Mutations in a nanobody designed against an X8 domain-containing protein

The target is an X8 domain-containing protein from Asteraceae.

Target sequence: MESRSLSLCFFSFLIVCSIYVEGKEWCVAQTHVSEERLIQFMNDKCLYIDCRPITWGGSCYEPNTVQNHASYAIDLNFRVNGECDPSFATIAVTDPSFRSCVYP

Starting nanobody, numbered sequentially along the chain: QVQLQESGGGLVQPGGSLRLSCAASGFTSGKYSASWVRQAPGEGREWVSSIMIAIDLPWYAKSVKGRFTIARDNVKNTLYLLMDSLKSDDTAVYYCAKLKSGKSDDYDSWGQGTQVTVSS

Structure prediction before any mutation:
């Protein structure tokens, strides 16, 4: 969560102040999805989004697993196209970035 | 229409090696992953390895990582599985398969399979 905004309530008919917190969301791969399903997602999307970070020498290559690579690609597709398909992905509110791998 | 045919299976001792081949008469580049899947007697299908054709990125199941290598010969349209340090748990029928893009969990096409038996 990289940024926060607070909305102050005015003194009107509302006693309880509504605190508005602006939080960044990510879309990440679910842990119970088969490798085949995640590979199919990447087969479809890596022709249109920049998957170079998950290839050899890329910042998100390690660990070299389907789960890791798909999770990054899912988030990149979420950022570019606004899609987060609940059949294999889920919304995260905690930054999933790790080491050199920065989730956009 | 793609036809897949596996070969190279056989009987091998633990610690031994085999090379499986998969010939594809209509093999195309780009939009799929070429895959190896195995099935032991009385068990379900187990994904073994895939290579994404578009970006030449291979993956391996945890059970075979470090022992198996997936490779392609683009001139011959042949997929290989190089199996080293074989264990009895690797005994299965091995299939090559085409996993293409889309929303299906199923493989697009399958070979007939080749038997690998690892026994002392």

All structures and binding effects described here are computed predictions, not measurements.

The first variant carries S33V in CDR1 of the binder, where serine forms a hydrogen bond with target N43. It scores above the starting design and becomes the parent, the design on which further mutations are made. V33 rests against target I39 and N43, and N43 gains a hydrogen bond to the backbone of binder K31 and a contact with binder M52. A small nonpolar side chain probably suits this spot because it covers I39 while leaving N43 within reach of another polar partner.

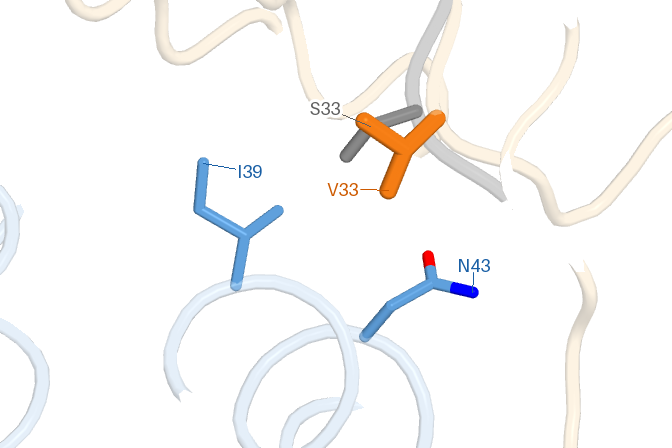
S33V beside target I39 and N43, with the old side chain gray, the new one orange and target residues blue. Only one of the repeated predictions is pictured each time, with dashes for its possible hydrogen bonds; a bond that most other predictions lack is treated as absent in the text.

Next come Y32H in CDR1 and A54R in CDR2. The tyrosine only grazes target N43, and the alanine does the same at target L47. The pair is predicted to boost binding, and both mutations are kept. H32 remains marginal, whereas R54 lies along target L47 and forms a hydrogen bond with the backbone of target C46. The reach of arginine offers a plausible explanation, although the effects of the two mutations cannot be separated here.

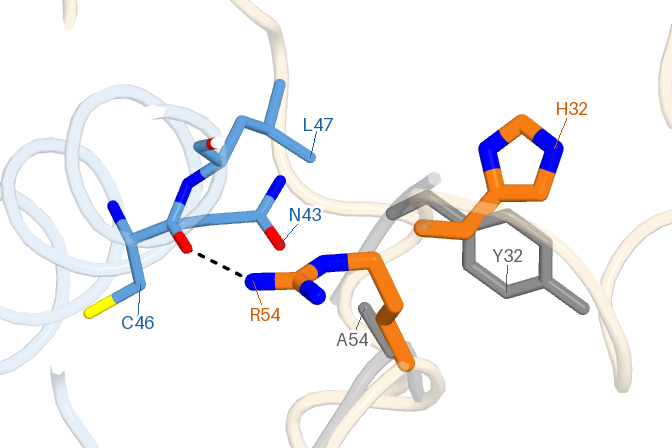
A54R and Y32H with target N43, C46 and L47.

A34L changes a CDR1 residue with no lasting target contact, and the accompanying K103P changes a CDR3 lysine that skims target R37, Q40 and D85. This variant outperforms the parent in silico and replaces it. Neither new residue makes a substantial contact, while binder I55 loses its contact with target T55 and binder K100 its backbone hydrogen bond to target Q40. The contacts do not explain the gain. Proline may restrain CDR3, or leucine may improve the binder's internal packing.

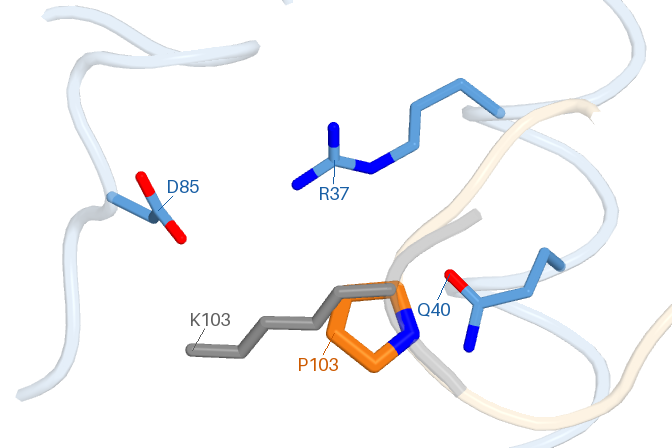
K103P near target R37, Q40 and D85.

M52H is combined with G102T. In the parent, M52 of CDR2 sits against target M42 and N43, and the backbone of G102 in CDR3 is hydrogen-bonded to target Q40. The variant scores far below the parent. H52 retains N43 but loses M42, and the backbone bond to Q40 passes from binder position 102 to S101. A rigid, polar imidazole may be a poor partner for the target's methionine, though the threonine could share responsibility.

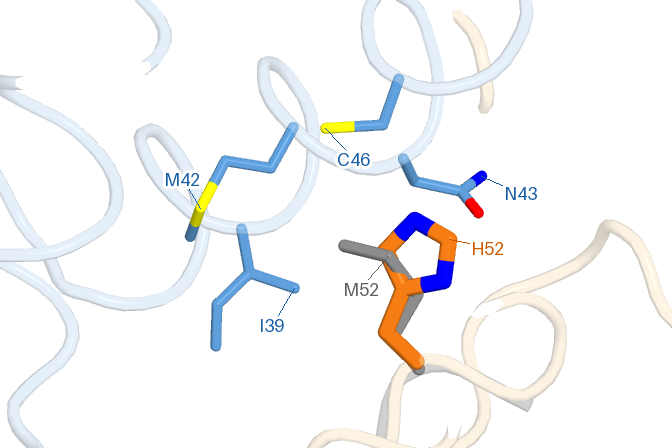
M52H among target I39, M42, N43 and C46.

L99R and K100T alter neighboring CDR3 residues. The leucine contacts target E36, I39 and Q40, while the lysine only brushes Q40. The predicted effect is strongly negative. The variant cannot be placed reliably on the target, so its contacts are unknown. One possibility is that a long, charged arginine cannot fill leucine's place against the nonpolar I39, even with the acidic E36 nearby.

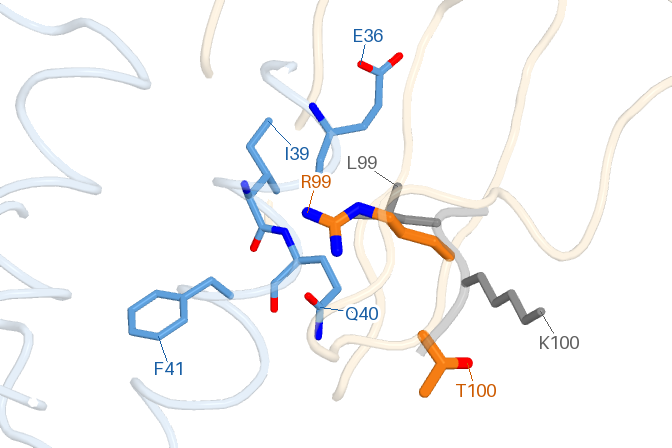
L99R and K100T laid onto the parent's pose, with target E36, I39, Q40 and F41.

Another variant pairs R54K with K100D. The arginine bonds to the backbone of target C46 and leans on L47, and the lysine makes slight contact with target Q40. The result is expected to be a weaker binder. K54 loses the hydrogen bond and scarcely reaches L47, while D100 stays peripheral. Positive charge alone therefore seems insufficient to preserve the contacts at position 54, although the charge reversal at 100 may also carry a cost.

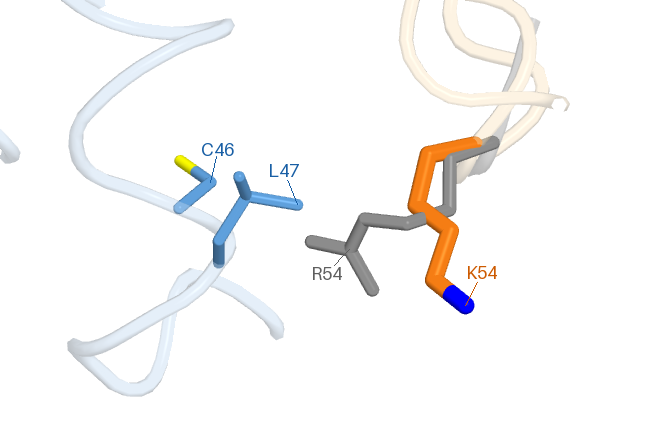
R54K beside target C46 and L47.

V33Y puts an aromatic ring in place of the valine that meets target I39 and N43. It is predicted to diminish binding sharply. Y33 contacts N43 and bonds to its backbone, but gives up I39. Binder K31 also loses its hold on target N43 and L47, and binder L99 its contact with target Q40. Contacts gained by binder I55 and L57 do not compensate. Tyrosine appears too large for a site that valine fills without disturbing its neighbors.

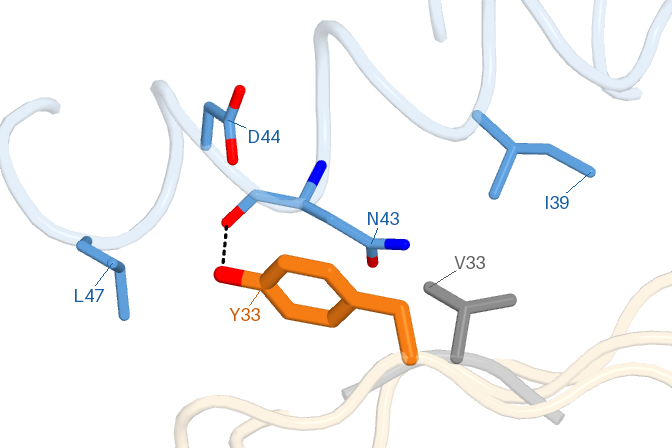
V33Y with target I39, N43, D44 and L47.

G102Q adds a side chain to the glycine whose backbone bonds to target Q40. The variant scores about level with the parent and is not carried forward. Q102 has only a glancing contact with Q40, but the backbone of binder S101 takes over the hydrogen bond. The loop can apparently exchange one bond for another, so glycine does not seem essential here.

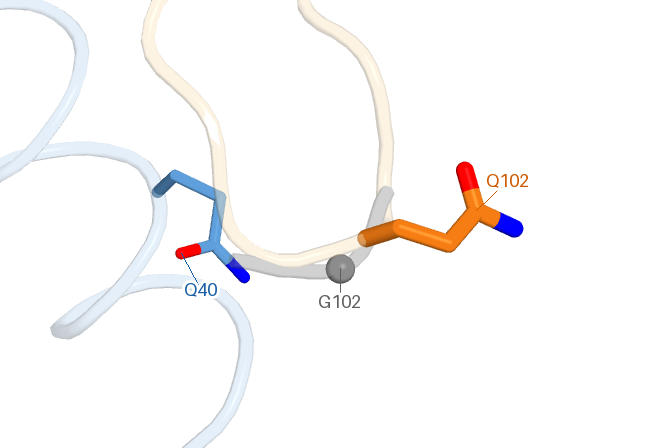
G102Q next to target Q40.

W59F shrinks the CDR2 tryptophan that lies against target I39, M42, T65 and V66 and forms a hydrogen bond with target H69. This variant underperforms in silico by a wide margin. F59 touches the same residues but cannot make the hydrogen bond, and binder G102 loses its bond to target Q40. The site probably rewards both the broad surface of the indole ring and its NH group.

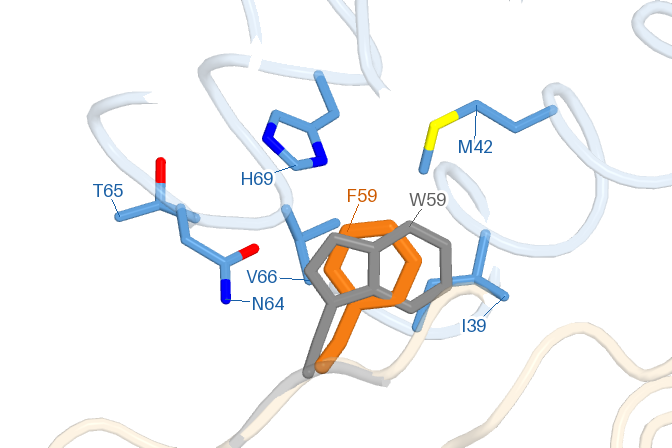
W59F among target I39, M42, N64, T65, V66 and H69.

M52V and W59Y together replace the methionine at target M42 and N43 and the tryptophan that spans the patch around target I39 and H69. The variant scores below the parent. Y59 keeps a hydrogen bond to H69 but loses I39, which V52 now reaches. Binder W47 loses target V66, and binder R54 shifts its bond from the backbone of target C46 to that of N43. The hydroxyl may stand in for the indole NH without the smaller side chains reproducing the original fit.

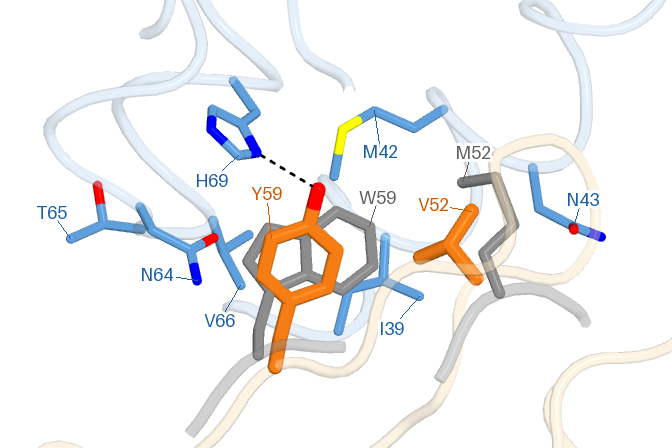
W59Y and M52V with target I39, M42, N43, N64, T65, V66 and H69.

R54S with W59F changes the arginine that bonds to the backbone of target C46 and the tryptophan that bonds to target H69. The combination is expected to be a much weaker binder. Both hydrogen bonds disappear, S54 only skims target N43 and L47, and F59 lacks the contact with target T65. Because W59F alone already has a large predicted cost, this result says little about serine at 54.

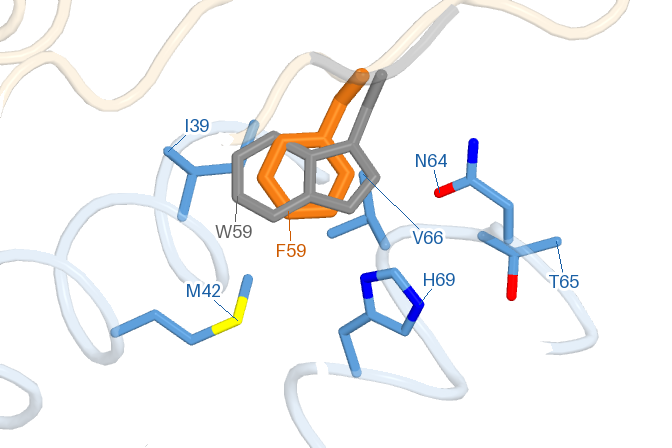
W59F in the variant with R54S, beside target I39, M42, N64, T65, V66 and H69.

W59F is also paired with M52I, so that the tryptophan at target H69 changes along with the methionine at target M42 and N43. The predicted effect is negative. F59 again lacks the hydrogen bond, but I52 adds target I39, binder I55 gains target C46 and T55, and binder L57 gains target Y61. The loss is smaller than with W59F alone, suggesting that the extra packing partly compensates. Whether isoleucine would help alongside tryptophan is untested.

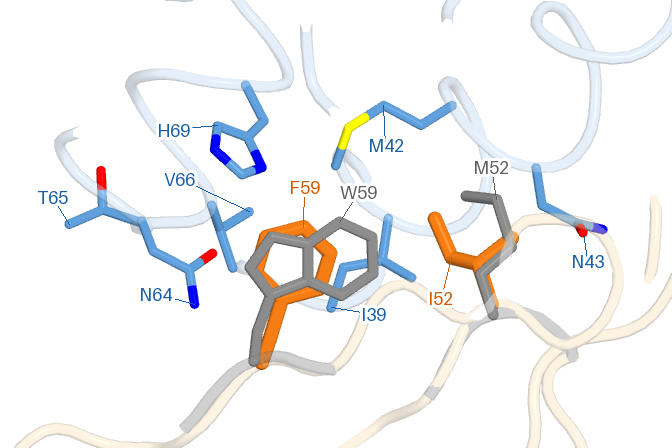
W59F and M52I with target I39, M42, N43, N64, T65, V66 and H69.

K100I and S104D fall in CDR3, where the lysine lightly contacts target Q40 and the serine grazes target E36, R37 and Q40. The pair is predicted to diminish binding. The backbone of I100 bonds to Q40 in place of that of binder G102, and D104 has no persistent target contact. Repulsion between aspartate and target E36 is conceivable, but the contacts do not single out either mutation.

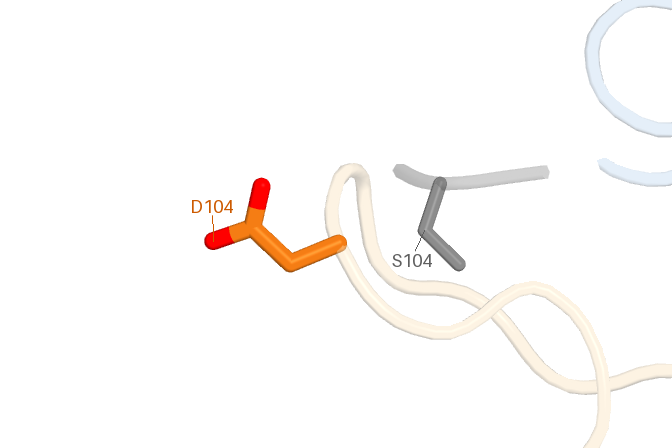
S104D with the parent laid onto the variant's pose and no target residue close enough to be drawn.

R54D accompanies W59Y in the next variant, replacing the arginine at target C46 and L47 and the tryptophan bonded to target H69. It underperforms the parent in silico. Y59 preserves the hydrogen bond and the nonpolar contacts, but D54 no longer engages the target. Binder W47 loses target V66, and binder L57 loses target I54. Both variants containing Y59 fare better than W59F alone, which supports, without proving, a role for the bond to H69.

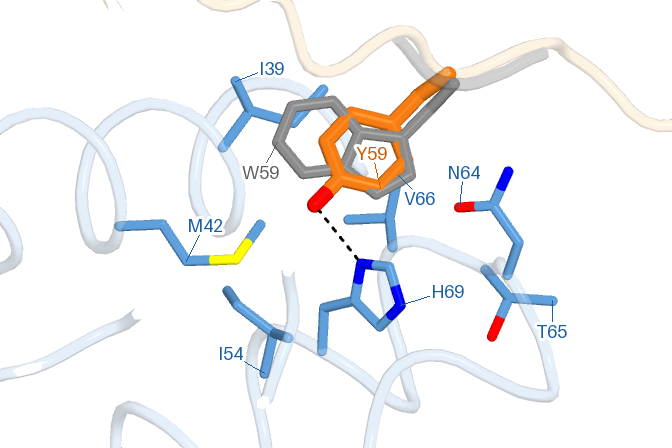
W59Y with target I39, M42, I54, N64, T65, V66 and H69.

L57I and L99T exchange two leucines for beta-branched residues. Binder L57 contacts target I54, and binder L99 covers target E36, I39 and Q40. The variant scores far below the parent. I57 keeps I54 and adds target T55, whereas T99 retains only Q40, and binder D105 loses a hydrogen bond to target S34. Threonine is plausibly too short and polar to do leucine's work, though no variant changes position 99 alone.

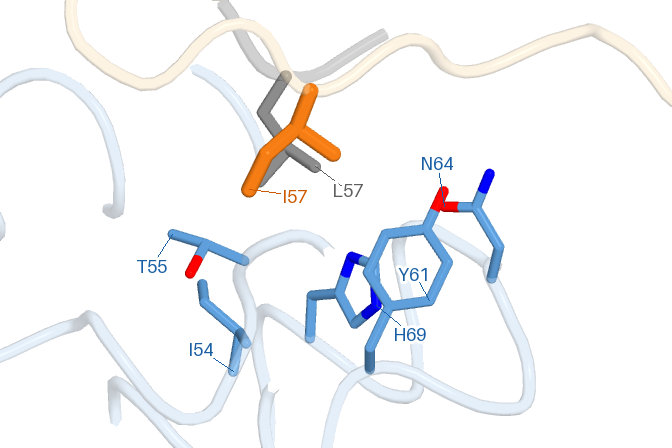
L57I near target I54, T55, Y61, N64 and H69.

R54Y and P58R both lie in CDR2, where the arginine engages target C46 and L47 and the proline just reaches target N64. The predicted effect is about neutral, and the parent is retained. Y54 lies against target N43, C46 and L47 and bonds to the target backbone at M42, N43 and L47, while the backbone of R58 bonds to N64. Tyrosine may be an alternative to arginine, since both combine reach with a polar tip, but the added contacts bring no net gain.

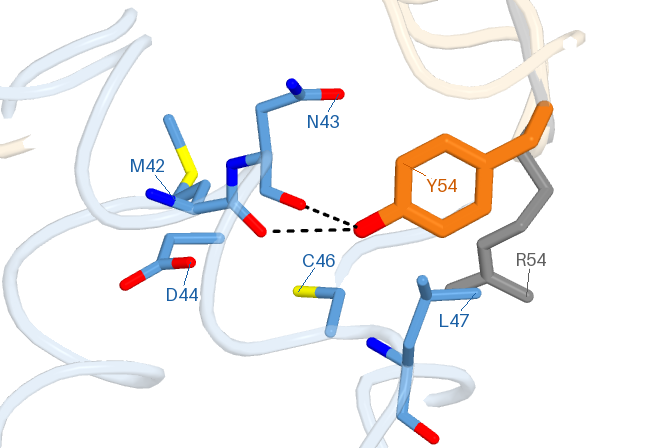
R54Y with target M42, N43, D44, C46 and L47.

M52N and S104N replace the methionine resting on target M42 and N43 and the serine at the fringe of target E36, R37 and Q40. This variant is expected to be a far weaker binder. No dependable bound arrangement emerges, so new contacts cannot be assigned. As with histidine, a polar residue at 52 may be poorly suited to target M42, although both cases involve a second mutation.

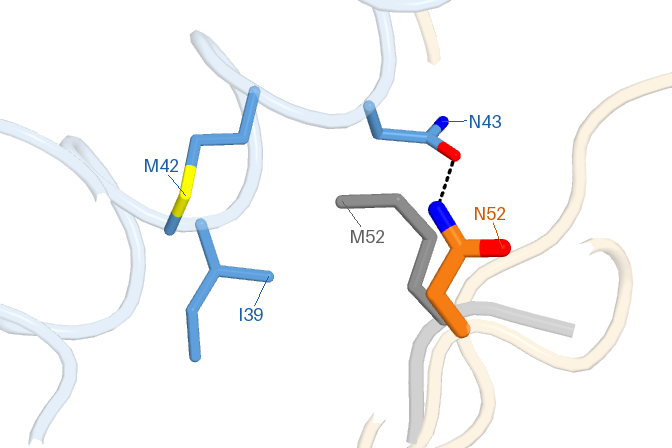
M52N with target I39, M42 and N43.

G102F places a phenyl ring on the glycine whose backbone bonds to target Q40. It scores below the parent. F102 spreads across target Q40, F41, D44 and F88, the backbone bond to Q40 moves to binder K100, and binder D105 loses its bond to target S34. Since glutamine is tolerated here, the bulky ring may shift the loop in a way that costs more than its contacts return.

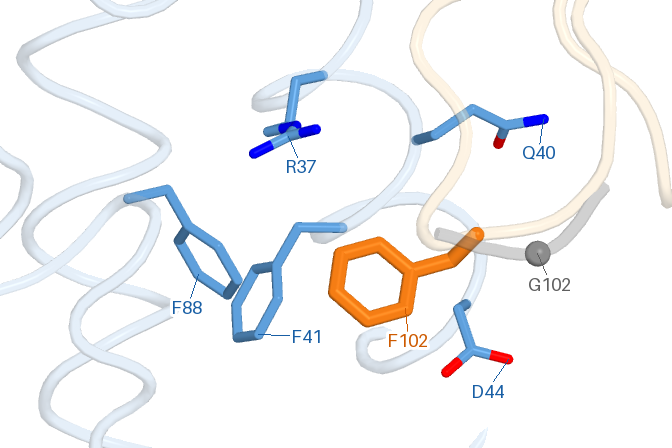
G102F among target R37, Q40, F41, D44 and F88.

P103S replaces the proline that lightly touches target R37 and Q40. The mutation is predicted to diminish binding. S103 is equally peripheral, and the CDR3 backbone actually gains hydrogen bonds, from K100 and S104 to target Q40 and from G102 to target D44. Contacts thus do not account for the loss. The result fits the idea that proline helps by limiting the loop's flexibility.

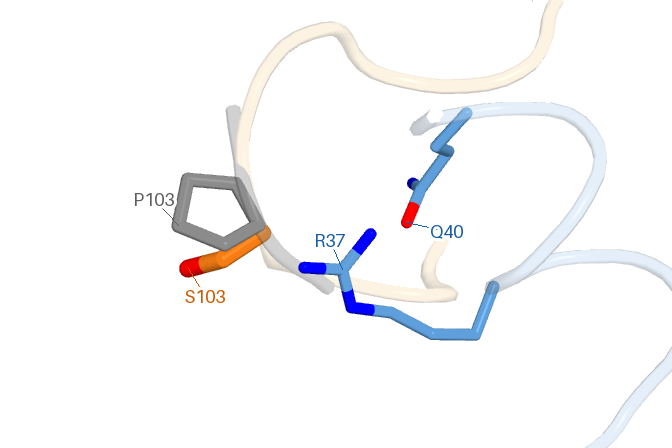
P103S near target R37 and Q40.

The best design in the series is therefore the parent carrying Y32H, S33V, A34L, A54R and K103P. It scores far above the starting nanobody, and its interface is predicted with confidence.

Final sequence: QVQLQESGGGLVQPGGSLRLSCAASGFTSGKHVLSWVRQAPGEGREWVSSIMIRIDLPWYAKSVKGRFTIARDNVKNTLYLLMDSLKSDDTAVYYCAKLKSGPSDDYDSWGQGTQVTVSS

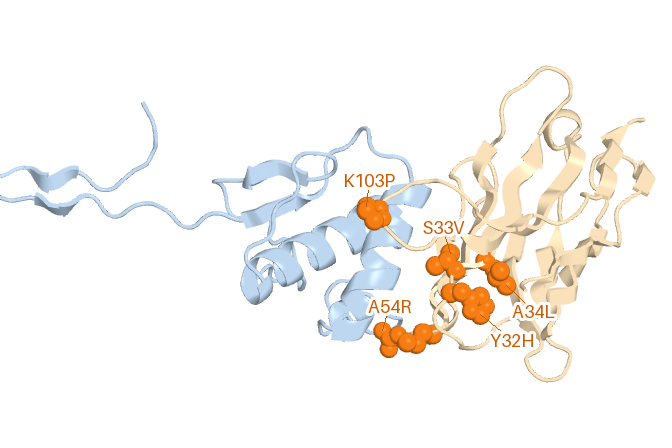
The final complex, with the target pale blue, the binder pale orange and side chains that differ from the start as orange spheres.

The predictions favor a binder that covers the target's helical surface around I39, M42 and V66 with closely fitting nonpolar side chains. Binder position 59 does best as tryptophan, which also bonds to target H69, and position 33 does better as valine than as serine or tyrosine. Methionine at 52 and leucine at 99 appear well suited, although that evidence comes from paired mutations. The binder's framework residue W47, never varied, extends the contact over target E35, E36, I39 and V66.

Around this center, the predictions favor a long side chain with a polar tip at binder position 54, arginine or perhaps tyrosine, to reach target L47 and the nearby backbone. They also favor proline at 103, despite its slight contact. In the modelled complex, the backbones of binder K31 and G102 bond to target N43 and Q40, while binder K65, D105 and Y107 bond to target N64, S34 and E36, respectively.

The changes to avoid are phenylalanine at binder position 59, bulky aromatic rings at 33 or 102, serine at 103 and, with less certainty, polar residues at 52 or 99 and short ones at 54. Extra contacts alone do not ensure better predicted binding, especially when they displace those already in place.